Target, a stretch containing two leucine-rich repeats from a Rubripirellula lacrimiformis protein: MNKSQRLRYLASAIEGSGAKANDAYGIDAHESQLADRHVVALAGWADLQFLIANFSRITNFSLPLICEFGRLTDLAIGGTRITDSAIRSAKFPDSITHLSLSDIPLTESSVENIR

Starting design, an 83-residue minibinder: MLFSGEIEFLVVKKLDDGEIIIIFVKDGKLKVRIGDKEYTATEDDDYFYLENDEGEKLKISIDYLLSDYDKRRLRRILERIRR

The site centred on the target strand from H98 to S102 and the loop and helix after it. The binder's first strand paired with this edge through backbone hydrogen bonds, while its helix reached target H30, N54, S100 and D103. All structures and effects described here came from computational prediction and may not reflect real binding. Each trial was made on, and compared with, the best design so far, called the parent sequence.

Trial 1 was R73L, in the binder helix, where arginine formed a salt bridge with target D103. Following R73L, the complex showed impaired predicted binding, and the parent sequence was retained. The binder could no longer be placed reliably on the target. Leucine cannot pair with a carboxylate, so losing the salt bridge was a plausible cause.

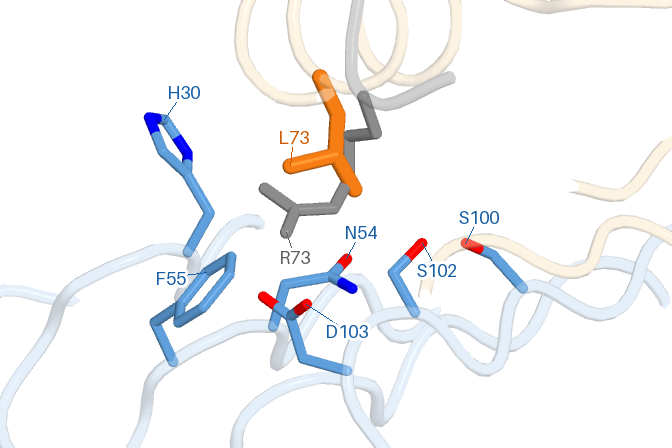
R73L near target H30, N54, F55, S102 and D103, with the old side chain gray, the new one orange and target residues blue. In every panel, a dashed line is a polar contact in that particular model; the text follows the consensus of the predictions, so the two can differ.

Trial 2 was V11L/E38F. Binder V11, in the first strand, rested against target S100, and E38, in the fourth, sat near the like-charged target E108. The effect of the pair was weaker predicted binding, and it was dropped. L11 still met S100, F38 reached target V111, and binder R33 gained hydrogen bonds to the target backbone, while binder Y69 lost target N54. These contacts did not clearly explain the decline or single out either replacement.

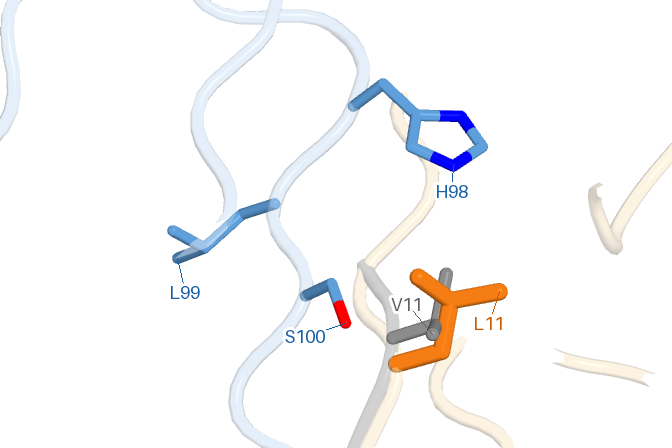
V11L beside target H98, L99 and S100.

Trial 3, R33I, replaced a third-strand arginine that formed a salt bridge with target E108. Predicted binding with R33I improved, and the variant became the parent sequence. I33 only grazed target V111, binder I22 eased away from that residue, and binder E38 no longer lay close to E108. Less charge repulsion may have helped, and the salt bridge appeared dispensable.

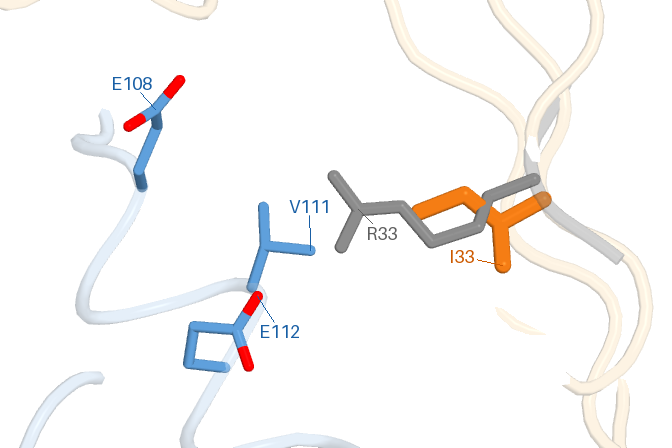
R33I with target E108, V111 and E112.

Trial 4 was K13Q/I22Q. Binder K13, in the first strand, brushed target T97, and I22, in the second, lightly touched target V111 and R115. Following these replacements, modelled binding was severely impaired, and neither was kept. No dependable bound arrangement emerged. A polar amide at position 22 may have disturbed hydrophobic packing, but the loss of the lysine could also have contributed.

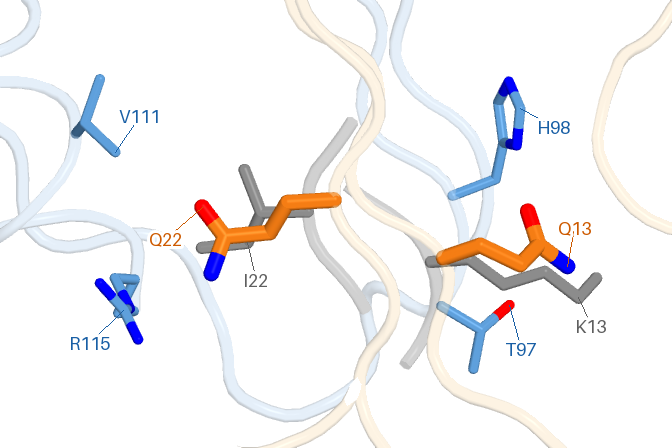
K13Q/I22Q with target T97, H98, V111 and R115.

Trial 5, E8P, altered the loop leading into the binder's first strand, where glutamate made only glancing contact with target D103 and I104. The expected effect of E8P was stronger binding, and it was carried forward. The backbone at P8 now formed a hydrogen bond with that of D103, and binder E6 settled against target P105, although binder Y69 lost target H30. Proline restricts backbone motion and may have held the loop in a shape suited to pairing.

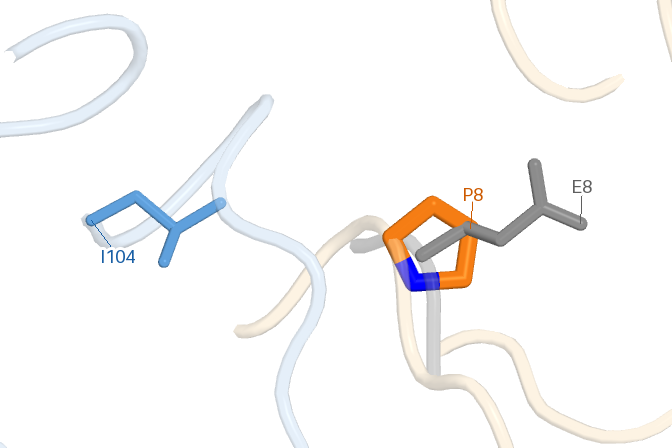
E8P next to target I104.

Trial 6 was E6D/L10W. Binder loop residue E6 lay against target P105. First-strand L10 paired its backbone with target L101 and nestled its side chain among target L101, L106, V111 and I114. Computed binding with E6D/L10W worsened sharply, and the parent sequence stood. The complex was too uncertain for contacts to be read. Tryptophan was probably too bulky for this hydrophobic pocket, though the shorter acid at position 6 was not tested alone.

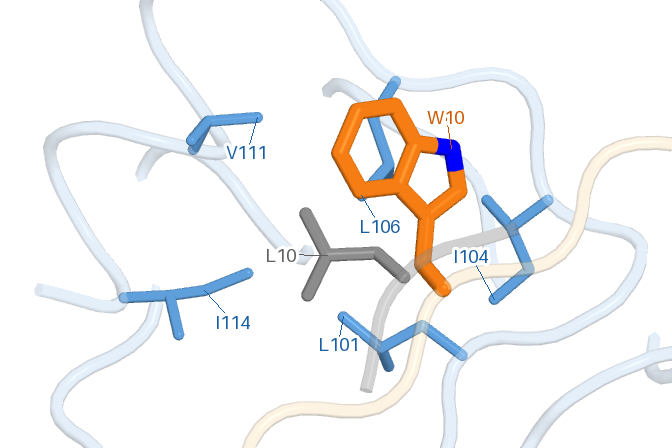
L10W among target L101, I104, L106, V111 and I114.

Trial 7 was V12T/G35W. First-strand V12 shared a backbone hydrogen bond with target L99 and touched the side chains of target L99 and I114. The backbone of binder loop residue G35 bonded to target R115. Following V12T/G35W, the complex showed impaired predicted binding, and the pair was discarded. T12 kept its L99 contacts but lost I114, and W35 made no lasting contact with the target. Either a hydroxyl in a nonpolar patch or the lost bond to R115 could have been responsible.

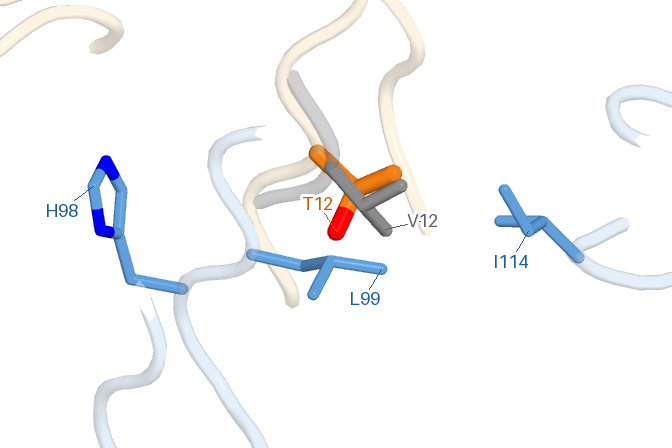
V12T with target H98, L99 and I114.

Trial 8, L10Y/K13T, replaced the binder leucine in the target's hydrophobic pocket and the lysine that skimmed target T97 and H98. The predicted effect was much weaker binding, so the parent sequence was unchanged. The binder had no trustworthy placement. Tyrosine would have brought a large ring and a hydroxyl among aliphatic side chains, a likely mismatch, although K13T may have shared the blame.

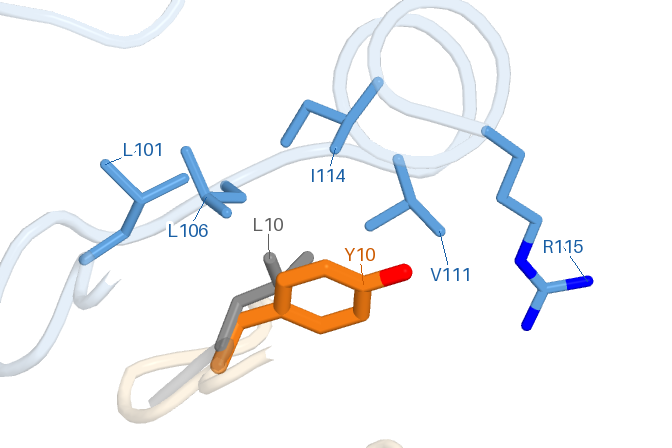
L10Y among target L101, L106, V111, I114 and R115.

Trial 9, L10G/V11I, changed the same leucine and its strand neighbour, which leaned on target S100. Predicted binding with this pair worsened greatly, and it was set aside. Again the bound structure was uncertain. Glycine would both empty the pocket and make the strand more flexible, which seemed a likelier cause than the conservative V11I, but the trial did not separate them.

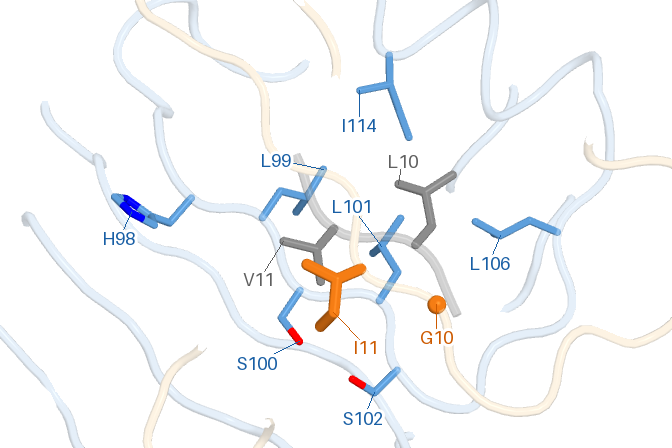
L10G/V11I alongside target H98 to S102, L106 and I114.

Trial 10 was F9V, at the start of the binder's first strand, where the ring lay against target S102. Following F9V, the complex showed severely impaired binding in the prediction, and phenylalanine stayed. No reliable docking was obtained. Valine generally suits strands, so the loss probably reflected the missing aromatic surface, which may have covered the target strand or supported the binder's own fold.

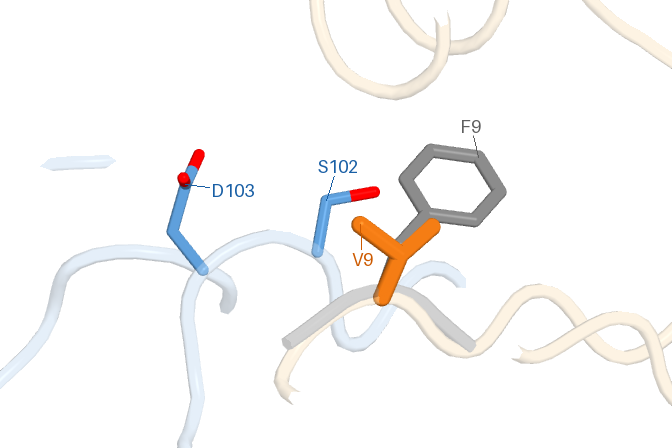
F9V beside target S102 and D103.

Trial 11, L15E, lay at the far end of that strand, where leucine had no consistent contact with the target. The computed effect of L15E was stronger binding, and it entered the parent sequence. E15 made no consistent contact either, and a hydrogen bond that binder D70 had made to target H98 disappeared. The contacts did not explain the gain. If the position was exposed to solvent, a charged residue may simply have suited it better.

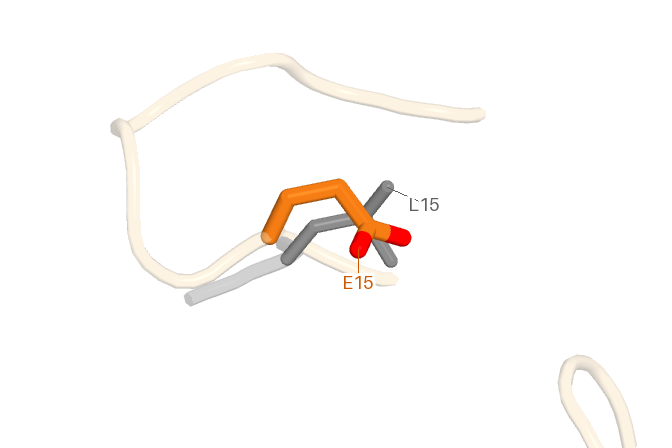
L15E, with no target residue close enough to be drawn.

Trial 12 was D70W, in the binder helix, where aspartate formed a hydrogen bond with target S100. Modelled binding with D70W worsened greatly, and it was not kept. W70 pressed against target I52, H98 and S100 and hydrogen-bonded to target D74. The binder shifted and picked up other contacts, but its I7 lost both the backbone bond to target L106 and the packing against target L106 and T107. Making room for the large ring apparently pulled one end of the paired edge apart.

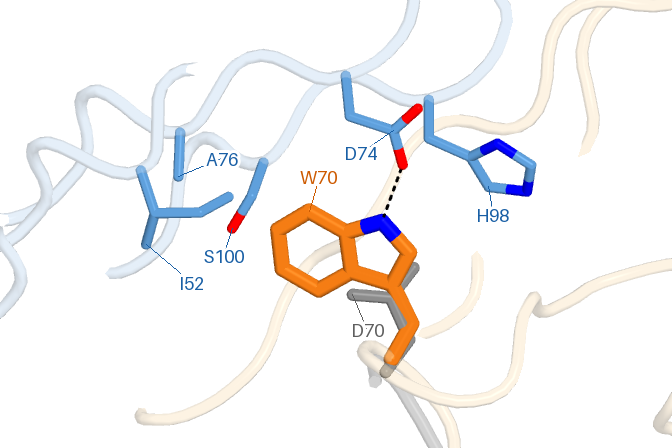
D70W with target I52, D74, A76, H98 and S100, the old binder superimposed on the new pose.

Trial 13, L10A, changed only the binder leucine seated among target L101, L106, V111 and I114. Following L10A, predicted binding was impaired, and leucine was retained. A10 preserved the backbone hydrogen bond with L101 but lost all the side-chain packing. This suggested that filling the pocket mattered in its own right. Together with the tryptophan, tyrosine and glycine variants, it pointed to a medium-sized aliphatic side chain as the best fit.

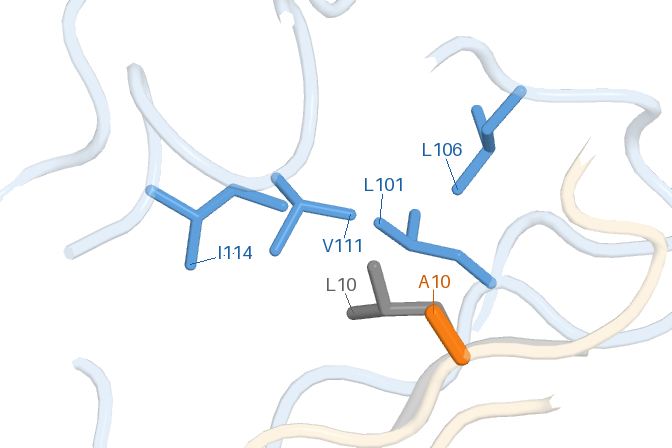
L10A facing target L101, L106, V111 and I114.

Trial 14, F9K, returned to the binder ring that covered target S102. The expected effect of F9K was far weaker binding, and the parent sequence stood. The prediction gave no clear position for the binder. Lysine is long, but also flexible and charged, and its failure alongside valine's suggested that a broad, flat, nonpolar side chain was needed here.

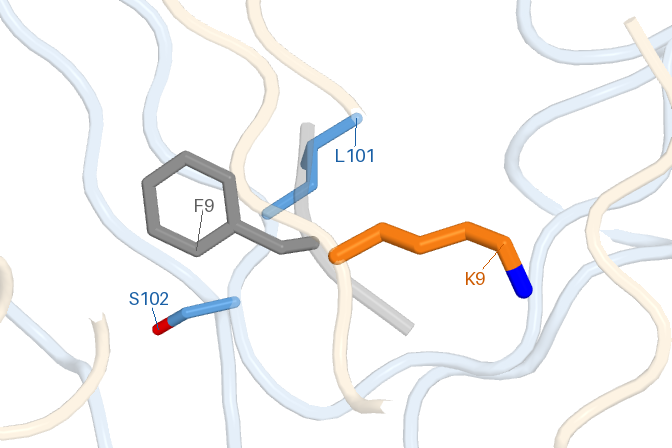
F9K near target L101 and S102.

Trial 15 was V11K, at the first-strand valine touching target S100. Expected binding with V11K worsened, and it was dropped. K11 kept that contact and also reached target H98, so lost packing was not the explanation. Like the leucine tried earlier, lysine lacks valine's beta-branching and may have supported the strand less well.

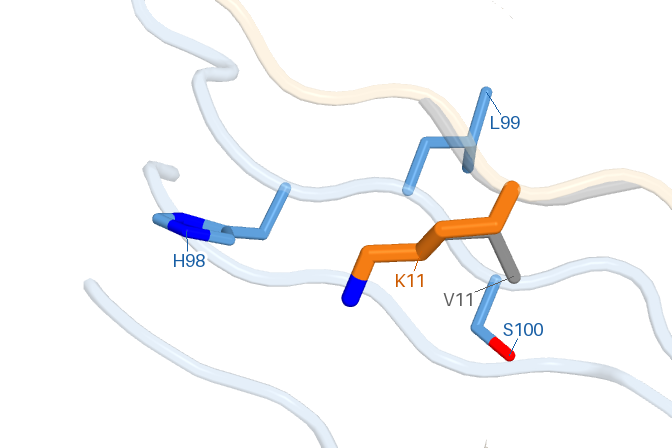
V11K beside target H98, L99 and S100.

Trial 16 was I22M, in the binder's second strand, where isoleucine by then rested on target R115. Following I22M, the complex showed essentially unchanged predicted binding, and the parent sequence was kept. M22 touched target V111 and I114 as well as R115, but binder L10 lost V111 and I114, and binder I7 lost target T107. Methionine seemed to take over surface that its neighbour had already covered, with no net benefit.

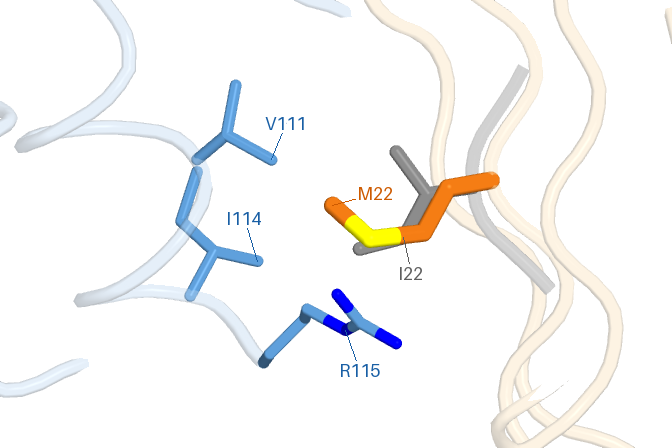
I22M with target V111, I114 and R115.

Trial 17 was V12L/I62K. Binder V12 paired with the backbone of target L99 and packed against target L99 and I114, whereas I62, in a binder loop, had no stable target contact. The predicted effect of V12L/I62K was stronger binding, and both were carried forward. L12 kept the backbone bond and the I114 contact but no longer packed against L99, and K62 remained off the interface. Binder Y69 gained a hydrogen bond to target E31 and left target F55, while binder I7 left target T107. Leucine preserved the nonpolar character beside I114, and lysine may have suited the loop, but neither could be credited alone.

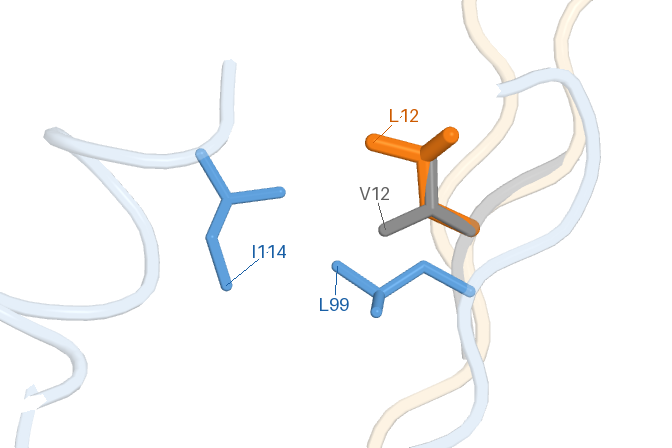
V12L with target L99 and I114.

Trial 18, P8M, replaced the binder loop proline whose backbone bonded to target D103. Predicted binding with P8M worsened, and proline stayed. M8 kept the hydrogen bond and even added contact with target P105. Since proline outperformed both glutamate and methionine, its backbone restraint probably counted for more than extra side-chain contact.

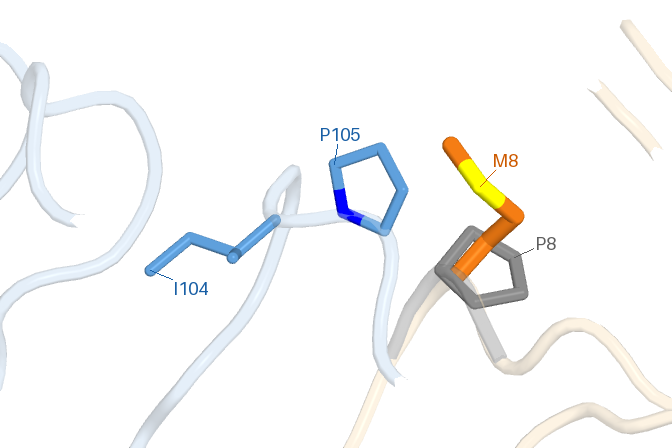
P8M next to target I104 and P105.

The best design overall came from trial 17 and carried E8P/V12L/L15E/R33I/I62K: MLFSGEIPFLVLKKEDDGEIIIIFVKDGKLKVIIGDKEYTATEDDDYFYLENDEGEKLKISKDYLLSDYDKRRLRRILERIRR

Its predicted binding was far better than that of the starting design, and its interface was modelled with confidence.

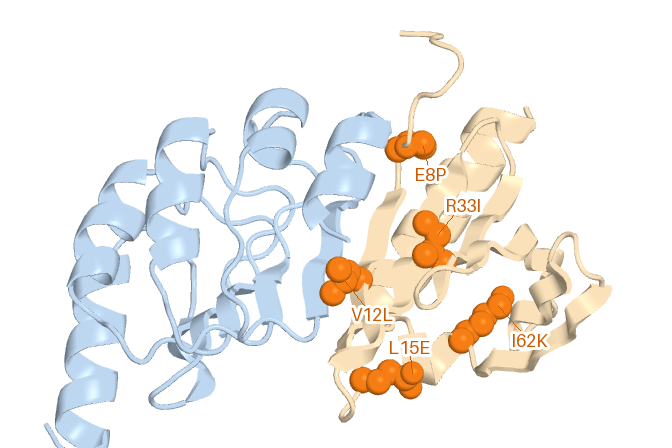
The whole final complex, with the target pale blue, the binder pale orange and the side chains that differ from the start as orange spheres.

Overall, the predictions favored a binder that paired its backbone along the target's exposed edge, with binder positions 7, 8, 10, 12 and 14 bonded to target L106, D103, L101, L99 and T97, respectively. Along this binder segment they favored a rigid proline at 8, an aromatic phenylalanine at 9 over target S102, and a compact valine at 11 against target S100. The target's hydrophobic patch was best served by leucine at binder position 10, with nonpolar residues nearby: leucine at 12, on evidence from paired replacements only, and isoleucine or methionine at 22.

On the binder helix, the predictions favored polar partners, D70 for target S100 and R73 for target D103. Target E108 kept a salt bridge with binder K26, while binder position 33 did better with isoleucine than with arginine. Charged residues were accommodated away from the interface, at binder positions 15 and 62. The changes to avoid were shrinking L10 or, probably, enlarging it to an aromatic residue, removing the F9 ring or the R73 charge, and forcing bulk into position 70. Added contacts alone were a poor guide, since several variants gained them without any improvement in predicted binding.